Interviewer: The target is an ArsR family transcriptional regulator from Pseudomonadota, possibly just one domain of it: MVFSGDAAPPLRTGPRDPALRKARICYDHLAGEMGVRLFERMVQDRWLADDLSITTRGTAKLAEIGLSLADLPPSNRPMCRACLDWSQRRQHLAGRLGQAVLDRMLAQTWARRMPNSRVISFTPEGERRFNAWVG

The starting design is a 77-residue minibinder: NNINVKKLVDFDVKELMKFLEKQGLDPDTMEDIFFAWLKEKAKAENLSEDEMMKKIHEFMVLLVEYQIKLEEEEEQQ

Folding the sequences together gives this model.
């Protein structure tokens, strides 16, 4: 086989479906490119401390989307947990907060779960709101 | 795929991964089957949230390893 240029090989990392790679549910929290981006921002801008506890800045950022930690149902789950995202080979947010953040985005209709799929589909407006919030 | 996860409920995560690899499935299909299997396993064994999260972590590590193996096989062609 002879080719004249730099034909890109097929993508081999992550789901073949671009929608699944972009945003999907992992158990009960946001995974994919958007899930990883959220978690990395939380760590980088210290919404979460090194031990994944929520900082005062983190509490204020969560309040921007109407999420109050005091209103979460009682649970023995860790508040925050890092979860391996196989498609990104990075981590995304799990635990009570991971669930609460995804639930909040769905309740605010930024996104919806696609039927018979793990895709989390953001509307154009929902994506703009996510981007403004996460930065 | 015609995989009935209820028949696999006694598998551990490594056995499930080996079975899925033998089926030649792509990783995103394997992830779908894993979560369906996890739901059945959790119900059958009354798994706690911590136990479920440990299985999720274990599976995701194995899935990354499988993806790397596929990449290496393609490089050898």
């Amino acid at each position: 086989m002879v080719f004249s240029g730099d034909a890109a090989p097929p993508l081999r990392t992550g789901p073949r479906d671009p929608a699944l790679r972009k945003a999907r549910i992992c158990y009960d929290h946001l995974a994919g490119e958007m899930g990883v981006r959220l978690f990395e921002r939380m760590v980088q801008d210290r919404w979460l401390a090194d031990d994944l506890s929520i900082t005062t800045r983190g509490t204020a950022k969560l309040a921007e989307i109407g999420l109050s930690l005091a209103d979460l149902p009682p649970s023995n789950r860790p508040m925050c947990r890092a979860c391996l995202d196989w498609s990104q080979r990075r981590q995304h947010l799990a635990g009570r907060l991971g669930q609460a953040v995804l639930d909040r985005m769905l309740a605010q209709t930024w996104a919806r779960r696609m039927p018979n799929s793990r895709v989390i589909s953001f509307t154009p407006e929902g994506e703009r709101r996510f981007n403004a919030w996460v930065g | 795929n015609n995989i009935n996860v209820k028949k696999l409920v006694d598998f551990d995560v490594k056995e499930l991964m080996k079975f899925l690899e033998k089926q030649g499935l792509d990783p995103d299909t394997m992830e779908d089957i894993f979560f369906a299997w996890l739901k059945e396993k959790a119900k059958a064994e009354n798994l706690s949230e911590d136990e479920m999260m440990k299985k999720i972590h274990e599976f995701m590590v194995l899935l990354v390893e499988y993806q790397i193996k596929l990449e290496e096989e393609e490089e050898q062609q």

Where do they meet?

Designer: The binder's third and fourth helices cover an arginine-rich patch with two aromatic residues, the target's Tyr27 and Trp86. Binder Phe35, Met52, Met53 and Ile56 gather around Tyr27, while Pro27, Glu31, Met60, Leu63, Val64 and Gln67 surround Trp86. Acidic side chains pair with the arginines. All structures and binding outcomes here are computational estimates, and none has been measured.

Interviewer: What does the replacement I56N do?

Designer: The modelled interface deteriorates sharply. Ile56, in the fourth helix, rests against target Tyr27, whereas asparagine only grazes Cys83. A polar amide is probably a poor substitute for hydrocarbon beside that ring.

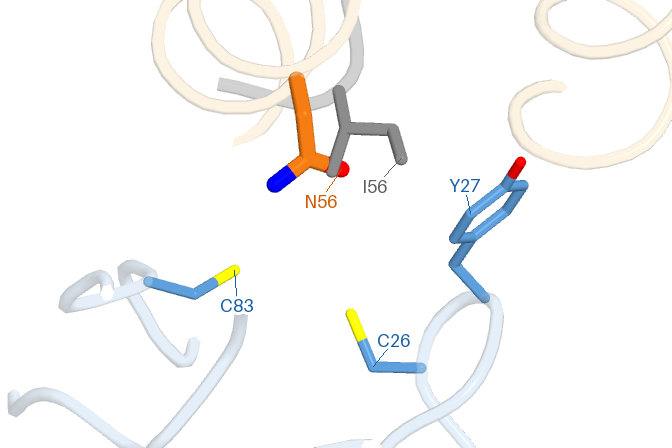
I56N near target Cys26, Tyr27 and Cys83, with the old side chain gray, the new one orange and target residues blue. These views use one predicted model apiece and draw its polar contacts as dashes; only those that persist from model to model count as bonds in the text.

Interviewer: And I56L with L63Y?

Designer: That pair is expected to reduce affinity greatly. The original residues contact target Tyr27 and Trp86 respectively, but the variant has no reliable placement. Altered shape at either aromatic could be responsible.

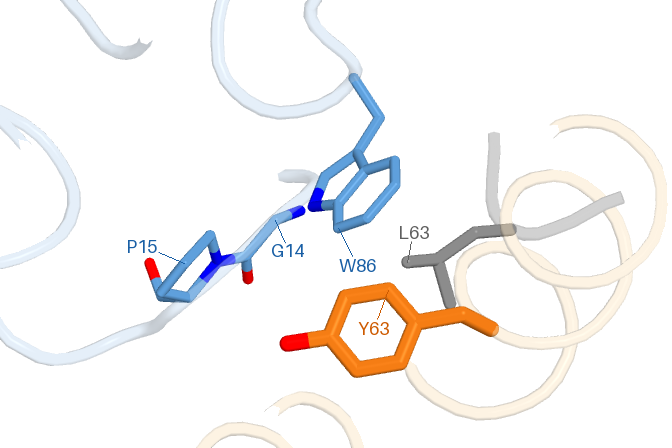
L63Y with target Gly14, Pro15 and Trp86.

Interviewer: How does Q67E fare?

Designer: The modelled interface deteriorates badly. Gln67 hydrogen-bonds to target Arg89 and the Arg12 backbone. Glutamate forms a salt bridge with Arg89 and bonds to the Gly14 backbone, but leaves Arg12. Losing the amide's hydrogen-bond donor may matter, though these contacts hardly explain so large a drop.

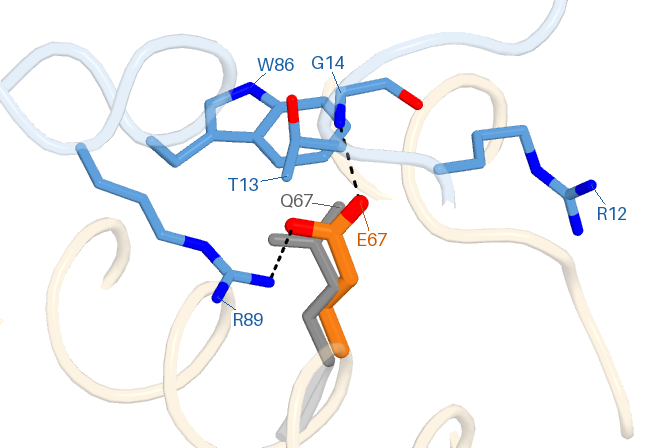
Q67E with target Arg12, Thr13, Gly14, Trp86 and Arg89.

Interviewer: What about E31K plus L63V?

Designer: They are expected to reduce affinity severely, and no dependable pose emerges. Glu31, in the third helix, forms salt bridges with target Arg24 and Arg118 and a hydrogen bond with Trp86. Lysine would plausibly repel those arginines, but the shortening of Leu63 could also contribute.

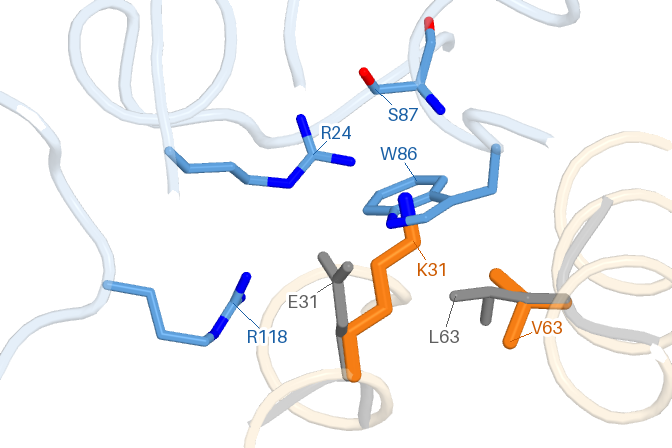
E31K and L63V, laid onto the earlier pose, with target Arg24, Trp86 and Arg118.

Interviewer: And E31Y alone?

Designer: The modelled interface deteriorates steeply, leaving the binder's position uncertain. Tyrosine is bulky and neutral, so it presumably cannot stand in for a carboxylate between two target arginines.

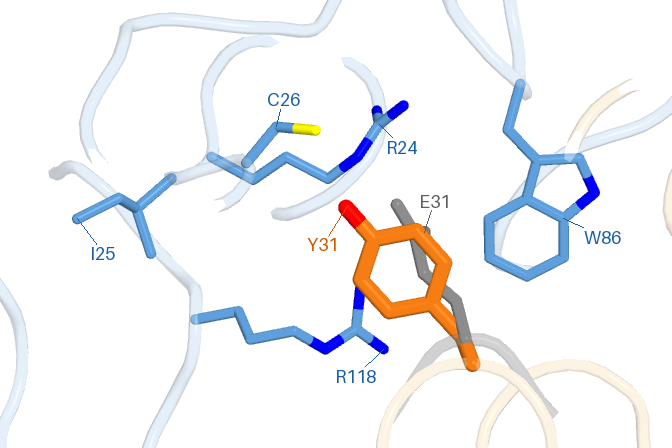
E31Y with target Arg24, Trp86 and Arg118.

Interviewer: What happens with M52K?

Designer: The modelled interface improves, making this the best design so far. Methionine simply lies against target Tyr27. Lysine keeps that contact and adds a hydrogen bond, so a long chain with a polar tip seems to suit both faces of tyrosine's chemistry.

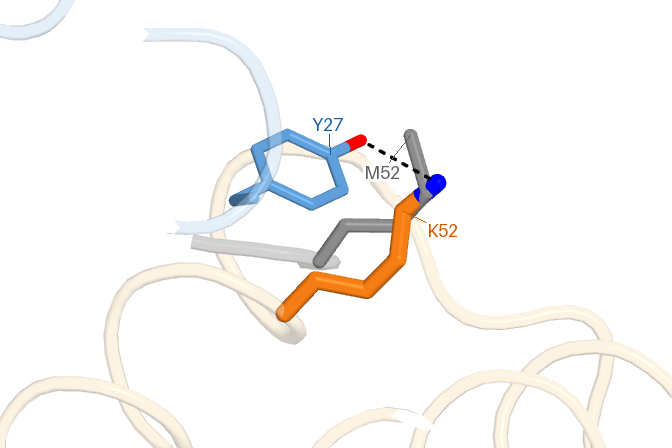
M52K beside target Tyr27.

Interviewer: With Lys52 in place, what do F35Y and E71H do?

Designer: Together they are expected to reduce affinity substantially. Phe35 touches target Cys26 and Tyr27, while tyrosine trades Tyr27 for Arg118. Histidine at 71 gives up the Arg89 salt bridge and meets Leu11. The binder also shifts, and either loss could be the cause.

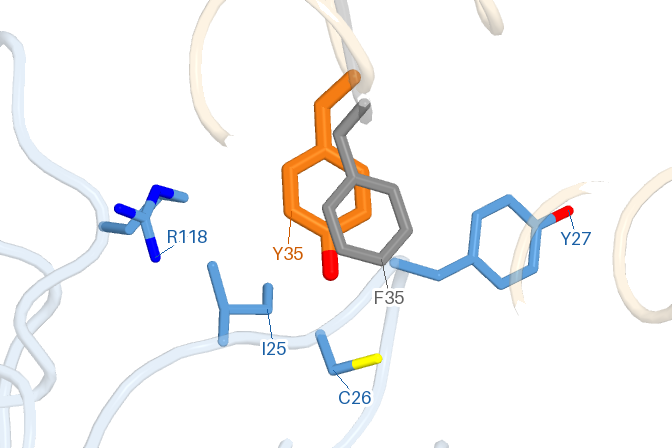
F35Y with target Cys26, Tyr27 and Arg118.

Interviewer: And D32E with E71F?

Designer: The modelled interface deteriorates markedly. Asp32 pairs with target Arg118, which the longer glutamate scarcely touches. Phenylalanine at 71 leans on Arg12 and cannot pair with Arg89. Losing two salt bridges is a likely explanation.

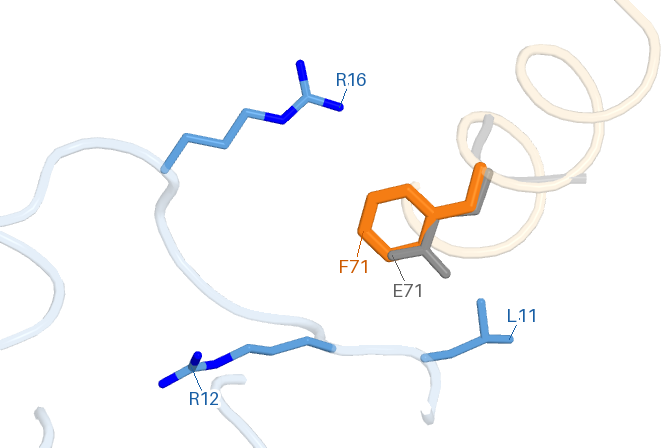
E71F, with the old binder laid onto the new pose, near target Leu11, Arg12 and Arg16.

Interviewer: Suppose I3V accompanies E31Y?

Designer: That is expected to reduce affinity a great deal. Loop position 3 makes no lasting target contact either way. Tyr31 lies against target Trp86 and Arg118 without glutamate's salt bridges, and the binder moves, pulling Lys52 out of its packing with Tyr27 and Met60 off Trp86. The earlier E31Y result points to position 31.

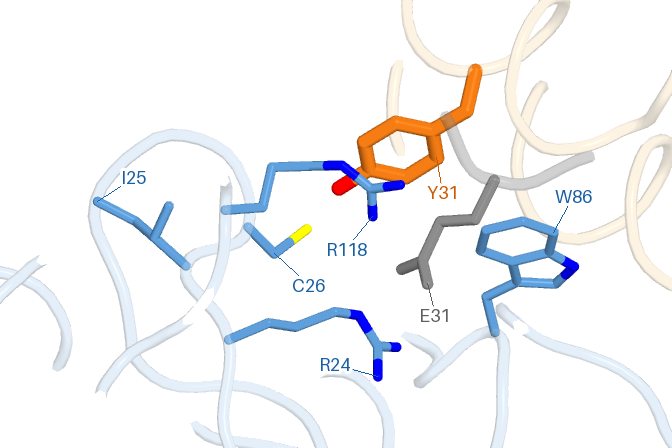
E31Y with target Arg24, Cys26, Trp86 and Arg118.

Interviewer: How about L63Y and Q67F?

Designer: The modelled interface deteriorates drastically, with no trustworthy pose. Both original residues touch target Trp86, and two added rings may crowd it.

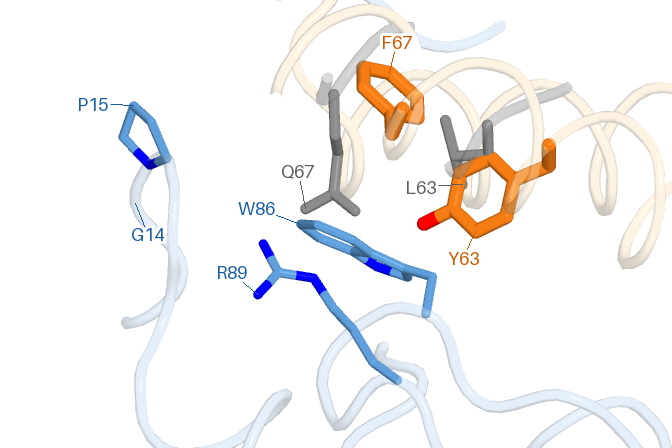
L63Y and Q67F with target Gly14, Pro15, Trp86 and Arg89.

Interviewer: What does L63K do?

Designer: It is expected to reduce affinity heavily, and the binder finds no settled position. This replacement isolates Leu63, suggesting that its nonpolar contact with target Trp86 matters. A positive charge near so many arginines may also be costly.

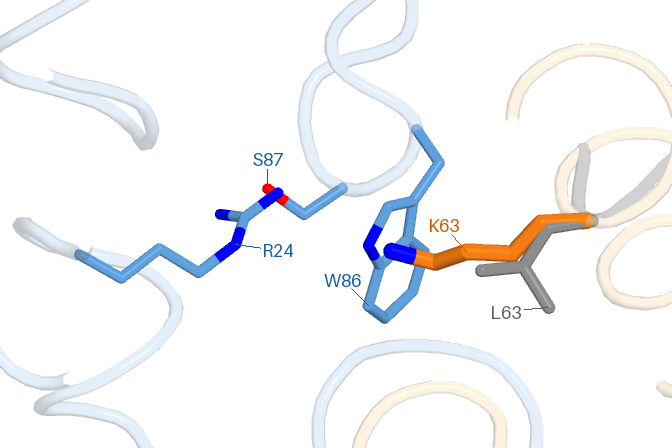
L63K, laid onto the earlier pose, with target Arg24, Trp86 and Ser87.

Interviewer: And D32P with V64I?

Designer: The modelled interface deteriorates considerably. Proline loses the salt bridge to target Arg118 and may strain the third helix. Isoleucine keeps valine's Trp86 contact but swaps Arg89 for Thr13. The pose shifts and binder Glu71 parts from Arg89, so the blame cannot be assigned.

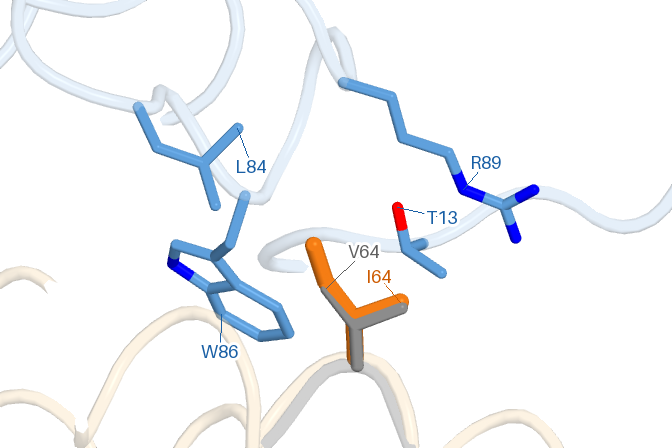
V64I, with the old binder laid onto the new pose, near target Thr13, Leu84, Trp86 and Arg89.

Interviewer: What comes of D28E and M53H?

Designer: They are expected to enhance affinity, and both join the best design so far. Glu28 repeats aspartate's contacts with target Pro15, Trp86 and the Arg16 backbone. His53 leaves methionine's partner, Tyr27, to lie against Arg81 and hydrogen-bond with it. That new bond may help, but neither replacement is seen alone.

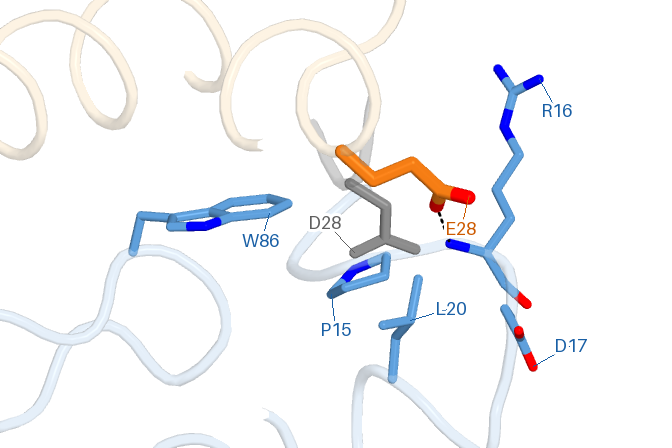
D28E with target Pro15, Arg16, Leu20 and Trp86.

Interviewer: On that design, what about E31H?

Designer: The modelled interface deteriorates sharply. Histidine still touches target Trp86 and Arg118, but both salt bridges and the hydrogen bond vanish, as do several contacts elsewhere. As with tyrosine, packing apparently cannot make up for the missing negative charge.

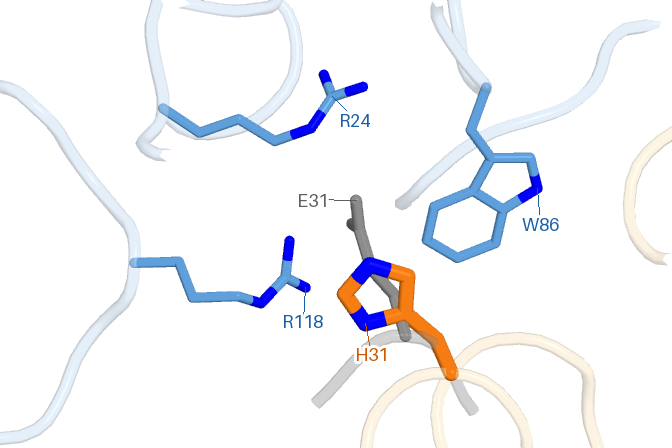
E31H with target Arg24, Trp86 and Arg118.

Interviewer: And D26L with Q67D?

Designer: The modelled interface improves, and this becomes the best design so far. Loop residue Asp26 has no steady partner, whereas leucine rests on target Arg16. Gln67 by now touches only Trp86, and aspartate adds an Arg89 salt bridge and a Gly14 backbone hydrogen bond. Binder Ile68 and Glu75 gain contacts too. Glu67 makes similar bonds yet fares badly, so charge alone is no explanation. The shorter chain, Leu26 or the intervening replacements could account for the difference.

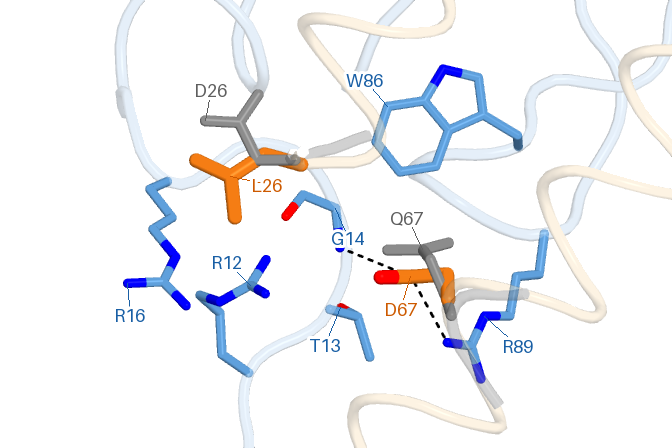
D26L and Q67D with target Gly14, Arg16, Trp86 and Arg89.

Interviewer: Carrying those forward, how do A42G and H57Q fare?

Designer: They are expected to reduce affinity by a wide margin. His57 only brushes target Leu84, while glutamine bonds to its backbone and touches Cys83. However, the binder shifts, losing the Leu26 contact and the Lys52 hydrogen bond. Position 42 stays clear of the target, though glycine might loosen the third helix.

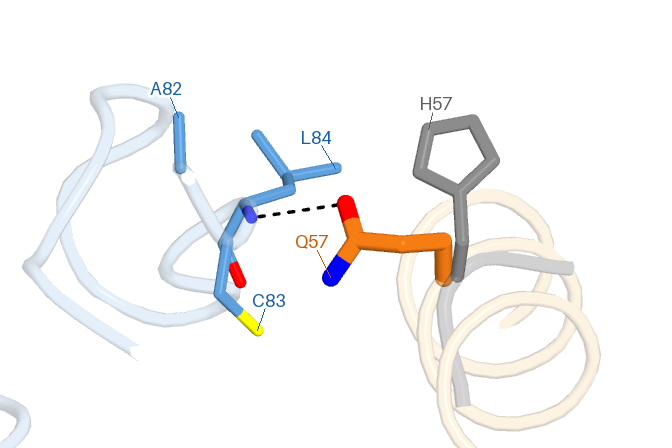
H57Q with target Ala82, Cys83 and Leu84.

Interviewer: What about M17H and K54A?

Designer: The modelled interface holds roughly steady, and neither is kept. These positions, in the second and fourth helices, have no consistent target contact before or after. Two packing contacts elsewhere lapse at little apparent cost.

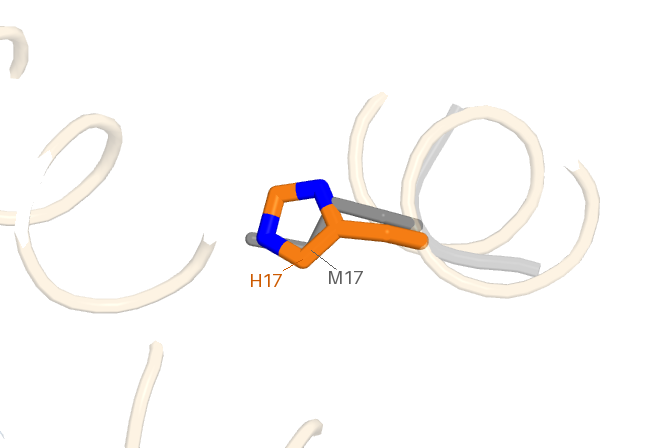
M17H, with no target residue close enough to be drawn.

Interviewer: And E49R with L63V?

Designer: Those are expected to reduce affinity strongly. Glu49 hydrogen-bonds to target Tyr27 and lies against Arg77. Arginine drops that bond and puts like charges together. Val63 still touches Trp86, but binder Asp67 loses its Gly14 bond, and Val64 and Ile68 leave Arg89. Repulsion and the smaller side chain may both contribute.

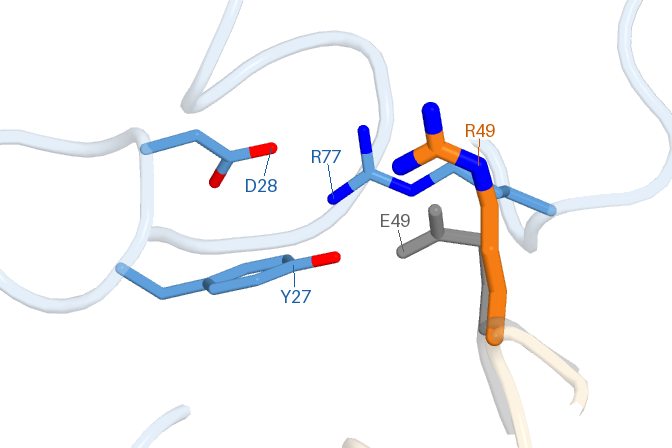
E49R with target Tyr27, Asp28 and Arg77.

Interviewer: Which design comes out best overall?

Designer: The one carrying D26L, D28E, M52K, M53H and Q67D. Its modelled interface is confidently placed and greatly improved over the start: NNINVKKLVDFDVKELMKFLEKQGLLPETMEDIFFAWLKEKAKAENLSEDEKHKKIHEFMVLLVEYDIKLEEEEEQQ

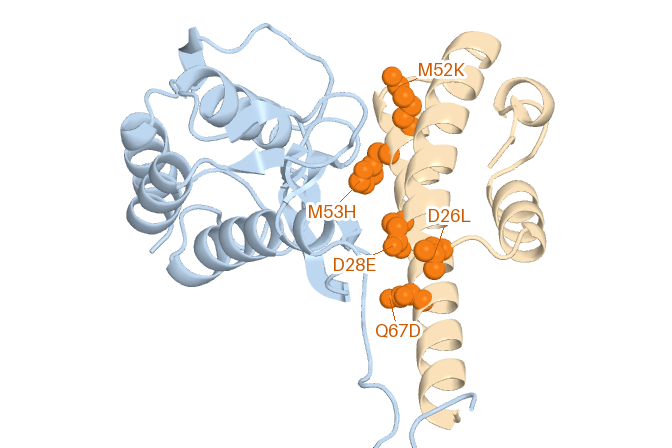
The final complex, with the target pale blue, the binder pale orange and side chains that differ from the start as orange spheres.

Interviewer: What does this target want from a binder?

Designer: The predictions favor close packing around its two aromatics, flanked by acids. Binder Phe35 and Ile56 supply nonpolar contact to Tyr27, with hydrogen bonds from Glu49 and Lys52. Pro27, Met60, Leu63 and Val64 cover Trp86. Glu31 has the clearest support, bridging target Arg24 and Arg118. Further salt bridges link binder Asp32 to Arg118, Asp50 to Arg81, and Asp67 and Glu71 to Arg89. Leu26, Glu28, His53 and Asp67 are favored, though only as paired replacements.

The predictions argue against removing the charge at 31, putting asparagine at 56 or lysine at 63, and, less directly, adding rings beside Trp86 or reversing the charge at 49. Even an acid needs the right reach, and a new bond seems worth little if the established contacts slip.